Side-chain swaps in a helical minibinder against a LAGLIDADG domain protein

The target was a homing endonuclease LAGLIDADG domain-containing protein from Bacillales, or possibly one domain of it: MLDFLFSLLGEFLEAIFVSDGSLVTKKIDKNIDILRTQGWFKVIYEDEKYHRLFFTNRHIRRYLQSNNRTKKIIRSNKAREKFLMILDKQLKR

The 92-residue minibinder began as: SREALEAILRVLQEQLRQAQARFAALDQIDQRYIQQIKQAQEDNRRGVGNAAEEERRLRALDMGVLLQLRDVNQLIARLEHAIDQVERALAA

Structure prediction before any mutation:
């Protein structure tokens, strides 16, 4: 009985979540790589204070999931400053 | 069925506990590497030989830990979402 339920749960999880989770991680990491082409972001990314946030902080990772938001952060000083404020806010958590 | 949903919920909750424990263990390892990196930076300022090379080695090791933390963090988020959906189905 338990072995059957574990097998069913395993198939259920693979069918529902495995592909979607991997794609989300890849999309976020691609956007972080795009940001790393910017000199100001490279300094932040390599700073021990901030570096860890890009791997472990759910709010930052969700924020960077959007391609459009990533492009705005690069192109707009206002969007960049808002992003920097969000980073500093997550450090205090 | 309600019984099936309750069985699934119990398994998901156990998987969440295990993932959270793994995250905590990896976090401790990451913190130890961070402390060693800080020591290597201090040693480099003092002119200790090989300190810069040691810092690079420690950062490479820590990157491996950070990638595991990233993956476990994504797993936790997915487990929490699945638990929420099962709980909503049970409440309906």
């Amino acid at each position: 009985m338990l072995d059957f339920l574990f097998s069913l749960l395993g198939e259920f999880l693979e069918a529902i979540f495995v592909s979607d989770g991997s794609l989300v991680t890849k999309k976020i990491d691609k956007n972080i790589d795009i940001l790393r082409t910017q000199g100001w972001f490279k300094v932040i990314y390599e700073d021990e204070k901030y570096h860890r946030l890009f791997f472990t902080n759910r709010h930052i990772r969700r924020y960077l999931q959007s391609n459009n938001r990533t492009k705005k952060i690069i192109r707009s000083n206002k969007a960049r400053e808002k992003f920097l404020m969000i980073l500093d806010k997550q450090l205090k958590r | 069925s309600r019984e099936a949903l309750e069985a699934i919920l119990r398994v998901l909750q156990e998987q969440l506990r295990q993932a959270q424990a793994r995250f905590a263990a990896l976090d401790q390892i990451d913190q130890r590497y961070i402390q060693q990196i800080k020591q290597a930076q201090e040693d480099n300022r003092r002119g200790v030989g090989n300190a810069a090379e040691e810092e690079r080695r420690l950062r490479a090791l820590d990157m491996g830990v950070l990638l595991q933390l990233r993956d476990v963090n994504q797993l936790i988020a997915r487990l929490e979402h699945a638990i929420d959906q099962v709980e909503r189905a049970l409440a309906a």

The site comprised several target helices and adjoining loops. The binder's second helix laid Met63, Leu66 and Leu67 against target Phe55, and Leu69 against Thr56. Binder Arg59, Arg70 and Glu80 formed salt bridges with target Glu48, Asp29 and Arg58, respectively, while binder Arg78 and Ala82 met Phe17. From the first helix, Asp27 and Asp30 paired with target Arg52.

All structures and effects described here came from computational prediction, and real binding may differ. Each design was made from, and compared with, the best one up to that point, called the parent sequence.

R70H+Q74Y appeared to impair predicted binding severely. Binder Arg70 had rested against target Thr25, Phe55 and Arg61 while pairing with Asp29, whereas Gln74 had only grazed the target. The variant could not be placed reliably. A shorter, mostly neutral histidine would probably lose the salt bridge, although the bulky tyrosine may also have interfered.

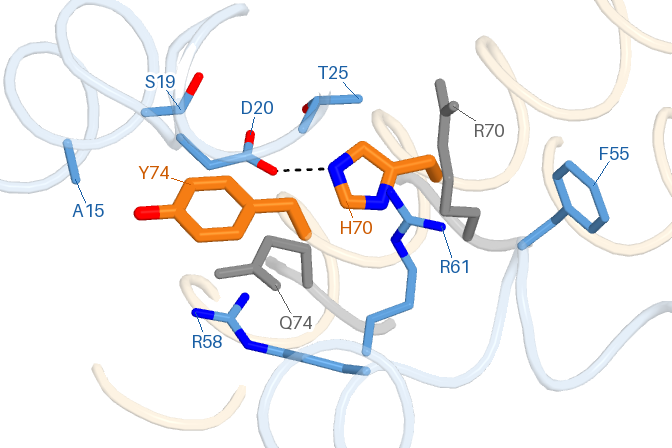
R70H+Q74Y near target Thr25, Phe55 and Arg61, with old side chains in gray, new ones in orange and target residues in blue. In every panel, a dashed line is a polar contact in that particular model; the text goes by what most predictions agree on, which may be fewer bonds.

When L66F+A77S was examined, modelled binding was greatly diminished. Binder Leu66 had lain against target Phe55, and Ala77 had just reached Arg58. No dependable complex emerged to show the new contacts. Phenylalanine may have been too large beside Phe55, but its effect could not be separated from that of the polar serine.

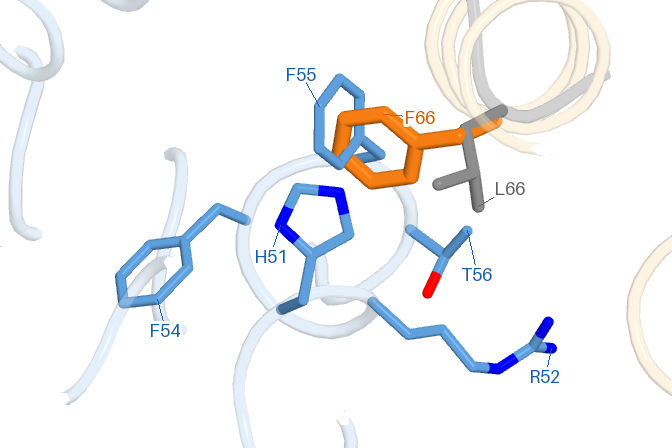
L66F laid onto the parent's pose, near target Arg52, Phe55 and Thr56.

The D27W+L66I design was dropped, with far worse predicted binding. Its position on the target was uncertain, but tryptophan could not have kept the salt bridge from binder Asp27 to target Arg52. Isoleucine, which branches closer to the backbone than leucine, may also have fitted target Phe55 less well.

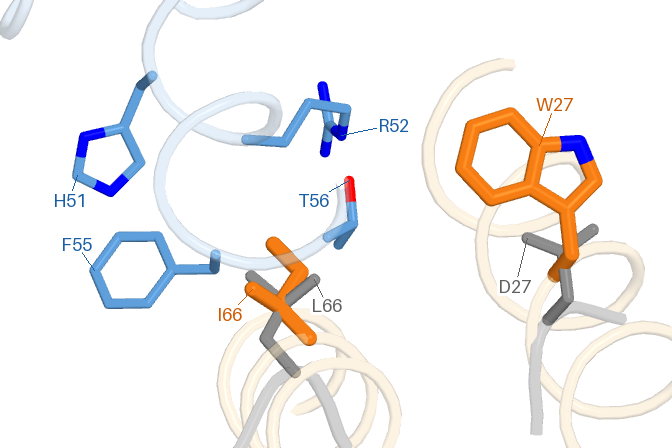
D27W+L66I beside target His51, Arg52, Phe55 and Thr56.

N50G+L75I had little consequence for computed complex formation. Binder position 50, in a loop, made no lasting target contact as either residue. Ile75 reached target Phe17, which Leu75 had not steadily done, and binder Arg78 gained contact with Ile16. These additions apparently counted for little, and neither swap was kept.

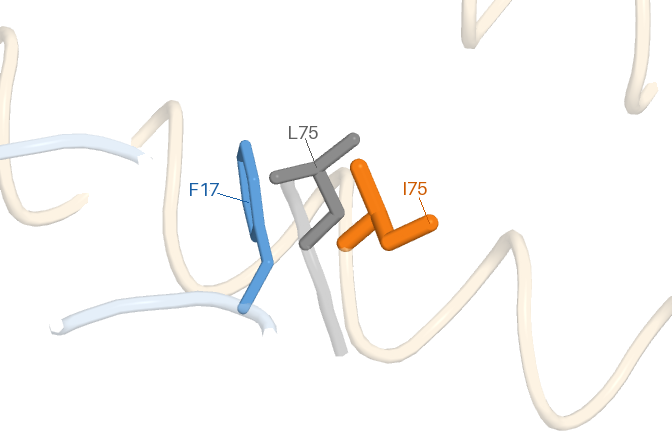
L75I beside target Phe17.

For the binder carrying R59K+I76L, predicted association was on par with the parent sequence. The salt bridge from binder Arg59 to target Glu48 dwindled to a glancing contact with lysine, suggesting that this pair was dispensable. At position 76, leucine brushed target Arg58 just as isoleucine had.

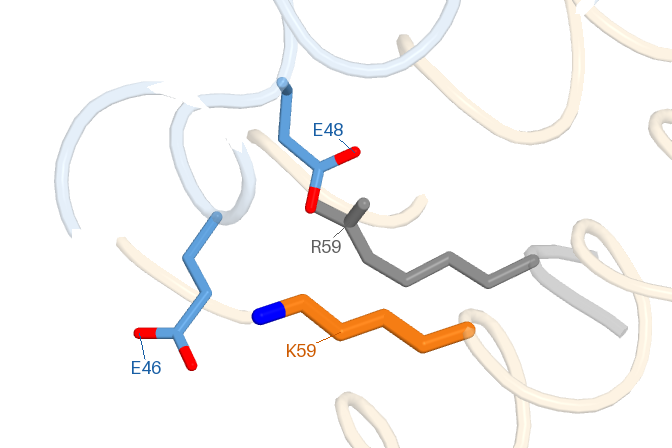
R59K near target Glu46 and Glu48.

The computed verdict on V11F+I76L was an equivalent binder. Binder Val11 had touched target Leu9, but the larger phenylalanine found no stable partner, and Leu76 again only skimmed target Arg58. The contact at position 11 therefore seemed to contribute little.

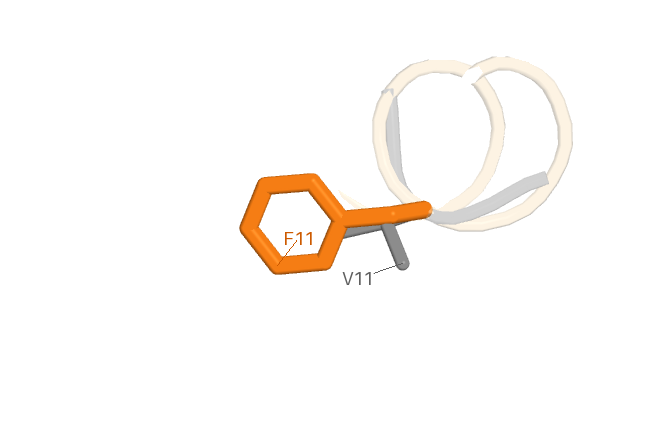
V11F with the old binder laid onto the new pose and no target residue near enough to draw.

I76R appeared to have no effect on predicted binding. It replaced the binder's marginal contact with target Arg58 by a positive charge near that arginine. Repulsion might have been expected, but long, flexible side chains at the edge of an interface can often turn their charges toward water.

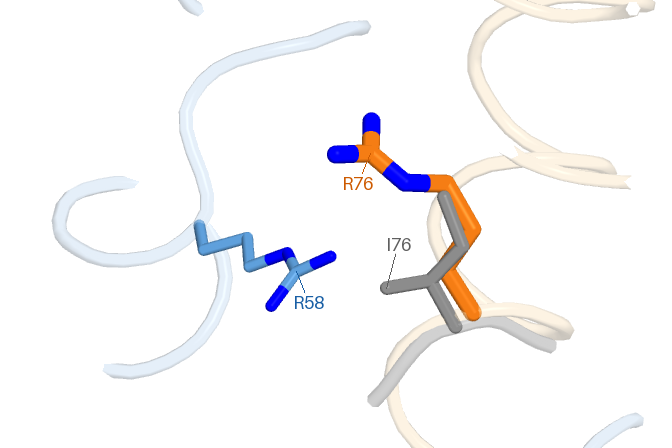
I76R beside target Arg58.

I76K was examined next, and modelled binding was essentially unaffected. Lysine likewise brought a positive charge near target Arg58, which binder Ile76 had scarcely reached. With leucine, arginine and lysine all tolerated, position 76 looked peripheral.

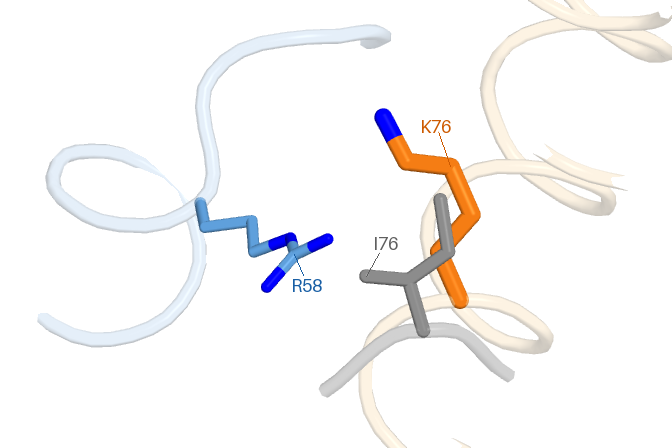
I76K beside target Arg58.

The R46S design brought neither gain nor loss in predicted binding. This position in the binder's first helix had no persistent target contact before or after the swap, which probably explained why removing a long, charged side chain mattered so little.

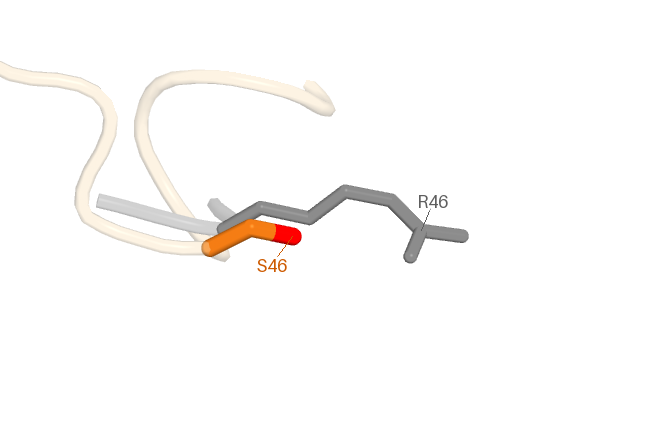
R46S, with no target residue close enough to show.

M63S+R78K made no appreciable difference to computed complex formation. Serine gave up the contact between binder Met63 and target Phe55. Arg78 had touched target Phe17 and Gly21 and hydrogen-bonded to the Phe17 backbone, whereas Lys78 lay against Ile16. Binder Ile8 also met target Leu8. Either the lost contacts were minor or the new ones compensated. The starting design remained the parent sequence.

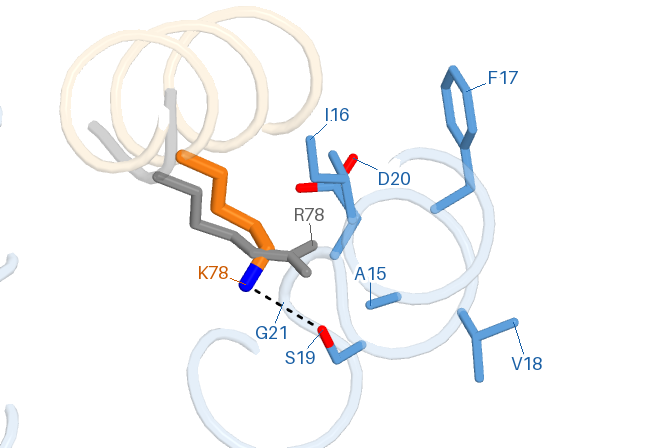
R78K near target Ile16, Phe17 and Gly21.

For the binder carrying D27Q+L66F, predicted association was strongly disfavored relative to the parent sequence. No trustworthy bound arrangement was found. Neutral glutamine could not reproduce the charge pairing of binder Asp27 with target Arg52, and Phe66 may have crowded target Phe55. Every design altering Leu66 had so far fared badly, though always alongside another swap.

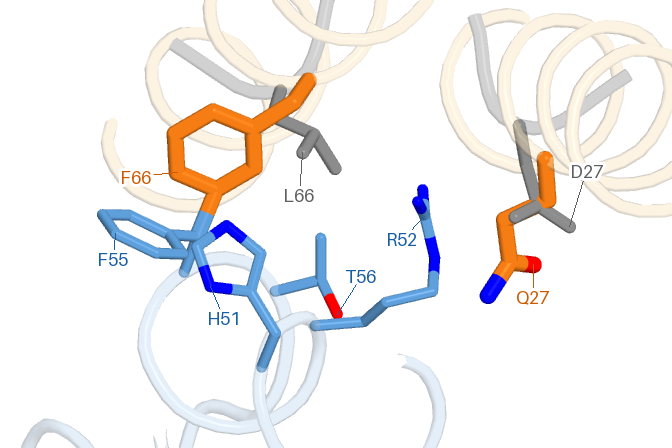
D27Q+L66F near target Arg52, Phe55 and Thr56.

The computed verdict on N73L+Q74E was a greatly improved binder, and it became the parent sequence. Binder Asn73 had hydrogen-bonded to the backbone of target Thr56 and touched Arg58. Leucine gave up that bond but nestled among Leu23, Thr56, Asn57 and Arg58. Where Gln74 had only grazed target Gly21, Val24 and Thr25, Glu74 lay against Leu23 and hydrogen-bonded to Thr25. Binder Ala77 also gained contact with Leu23, while Arg78 lost Gly21. Covering the target's hydrophobic Leu23, with a hydrogen bond alongside, plausibly drove the gain, but neither swap was tested alone.

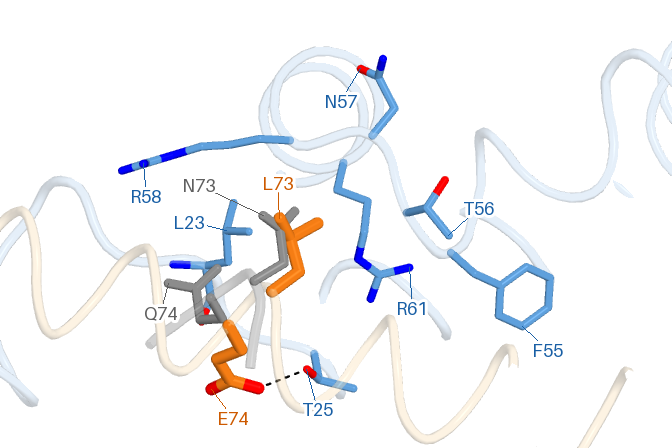
N73L+Q74E among target Leu23, Thr25, Thr56, Asn57 and Arg58.

R70M+E80P appeared to weaken predicted binding drastically, and the variant had no reliable placement. The swaps removed the binder charges that had paired with target Asp29 and Arg58. Proline, lacking a backbone amide hydrogen, could also have distorted the second helix. Arg70 was thus implicated again without being isolated as the cause.

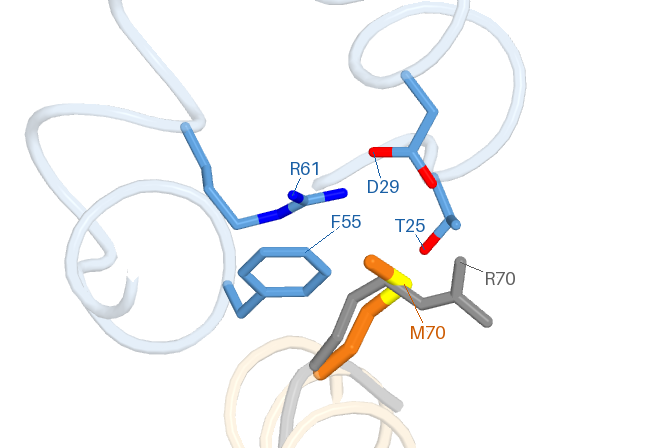
R70M laid onto the parent's pose, near target Thr25, Asp29, Phe55 and Arg61.

When R78N was examined, modelled binding was about the same. Asparagine kept the arginine's contact with target Phe17, added Ser22 and hydrogen-bonded to the Leu23 backbone. Binder Glu74 engaged target Thr25 more fully, while binder Phe23 lost contact with Thr56. New hydrogen bonds often merely replace bonds to water, which may be why they brought no advantage.

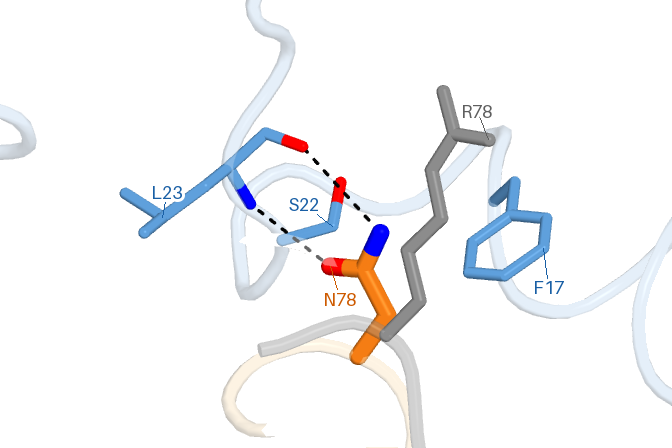
R78N beside target Phe17, Ser22 and Leu23.

The R78M+Q85Y design offered no predicted gain or loss and was set aside. Binder position 78 exchanged target Phe17 for Leu13, and Tyr85 added Phe12 to the Ile16 contact that glutamine had made. More hydrophobic bulk against this target helix seemed to be tolerated without being rewarded.

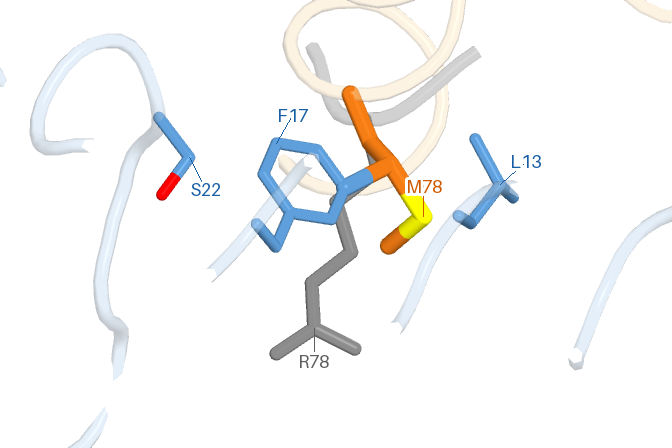
R78M near target Leu13, Phe17 and Ser22.

The consequence of L66I+H81Y for computed complex formation was a loss. Binder Tyr81 preserved the histidine's hydrogen bond to target Ser19 and added contacts with Ile16 and Gly21. Ile66 still met target Phe55 but no longer Arg52. That arginine lost its salt bridge with binder Asp27 and instead engaged Asp62 and Ile34. Binder Phe23 also left target Thr56, while Glu74 gained a bond to the Thr25 backbone.

The rearrangement around target Arg52 may have outweighed the additions, consistent with the earlier Leu66 designs, although the tyrosine could have shared the blame. Neither swap was retained.

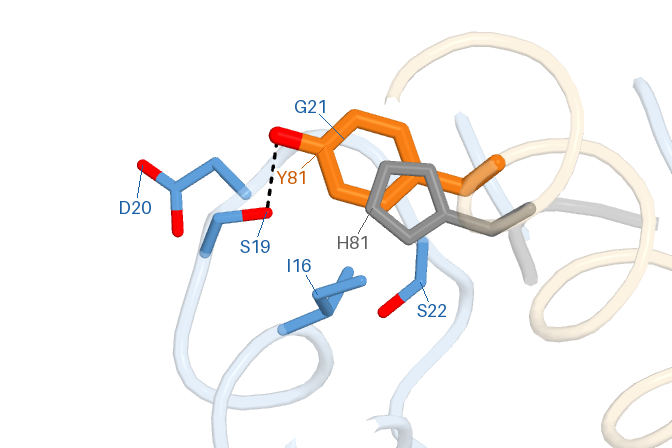
H81Y near target Ile16, Ser19 and Gly21.

For the binder carrying A77V, predicted association was favored over the parent sequence, and the swap was carried forward. Both alanine and valine touched target Leu23, so no new partner explained the gain. Valine's extra methyl groups probably filled the space against that leucine more completely. Because the swap was made alone, the improvement could be assigned to it.

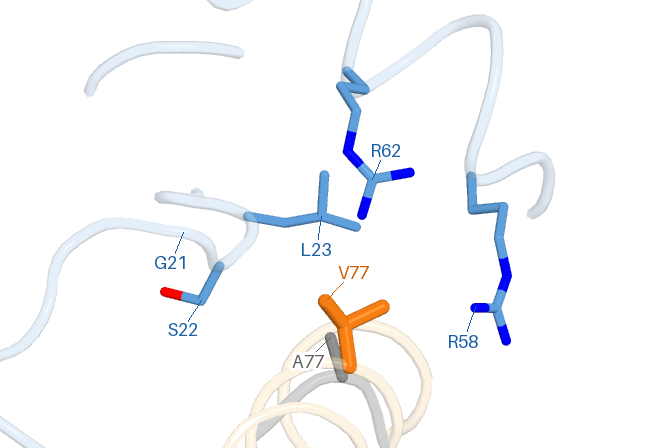
A77V near target Ser22, Leu23 and Arg58.

The computed verdict on N50G alone was an equivalent binder, and it was not adopted. Neither asparagine nor glycine at this binder loop position held any sustained contact with the target, as in the earlier pairing with L75I.

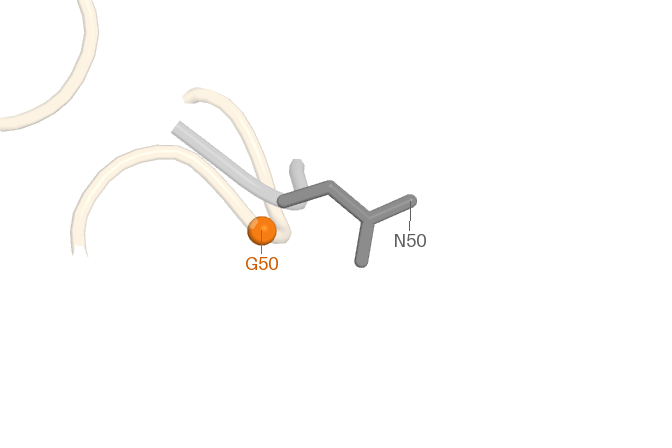
N50G, with no target residue within drawing distance.

The best design overall carried N73L+Q74E+A77V and was predicted to bind far better than the start: SREALEAILRVLQEQLRQAQARFAALDQIDQRYIQQIKQAQEDNRRGVGNAAEEERRLRALDMGVLLQLRDVLELIVRLEHAIDQVERALAA

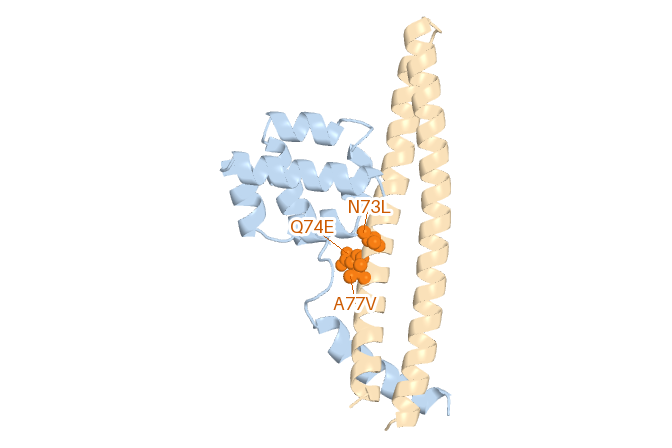
The final complex, with the target in pale blue, the binder in pale orange and the side chains changed by N73L+Q74E+A77V as orange spheres.

Taken together, the predictions favored a binder that covered target Leu23 from its second helix. The preferred arrangement placed aliphatic side chains one turn apart, leucine at 73 and valine at 77, with glutamate at 74 accepting a hydrogen bond from target Thr25. They also favored keeping binder Leu66 against target Phe55 and Arg52, a long cationic Arg70 reaching Asp29, and acidic residues at 27 and 80 facing Arg52 and Arg58, although this evidence came entirely from paired swaps. Binder Asp30, Leu67 and Leu69 supported the same region but were never varied.

The changes to avoid, with the same caveat, were aromatic or beta-branched residues at 66, loss of charge at 27 or 70, and proline within the contacting helix. Binder positions 11, 46, 50, 59, 63, 75, 76, 78 and 85 tolerated the swaps tried without benefit. Extra contacts near target Phe12, Ile16 and Phe17 did not raise predicted affinity, whereas close nonpolar packing around Leu23 accompanied each gain.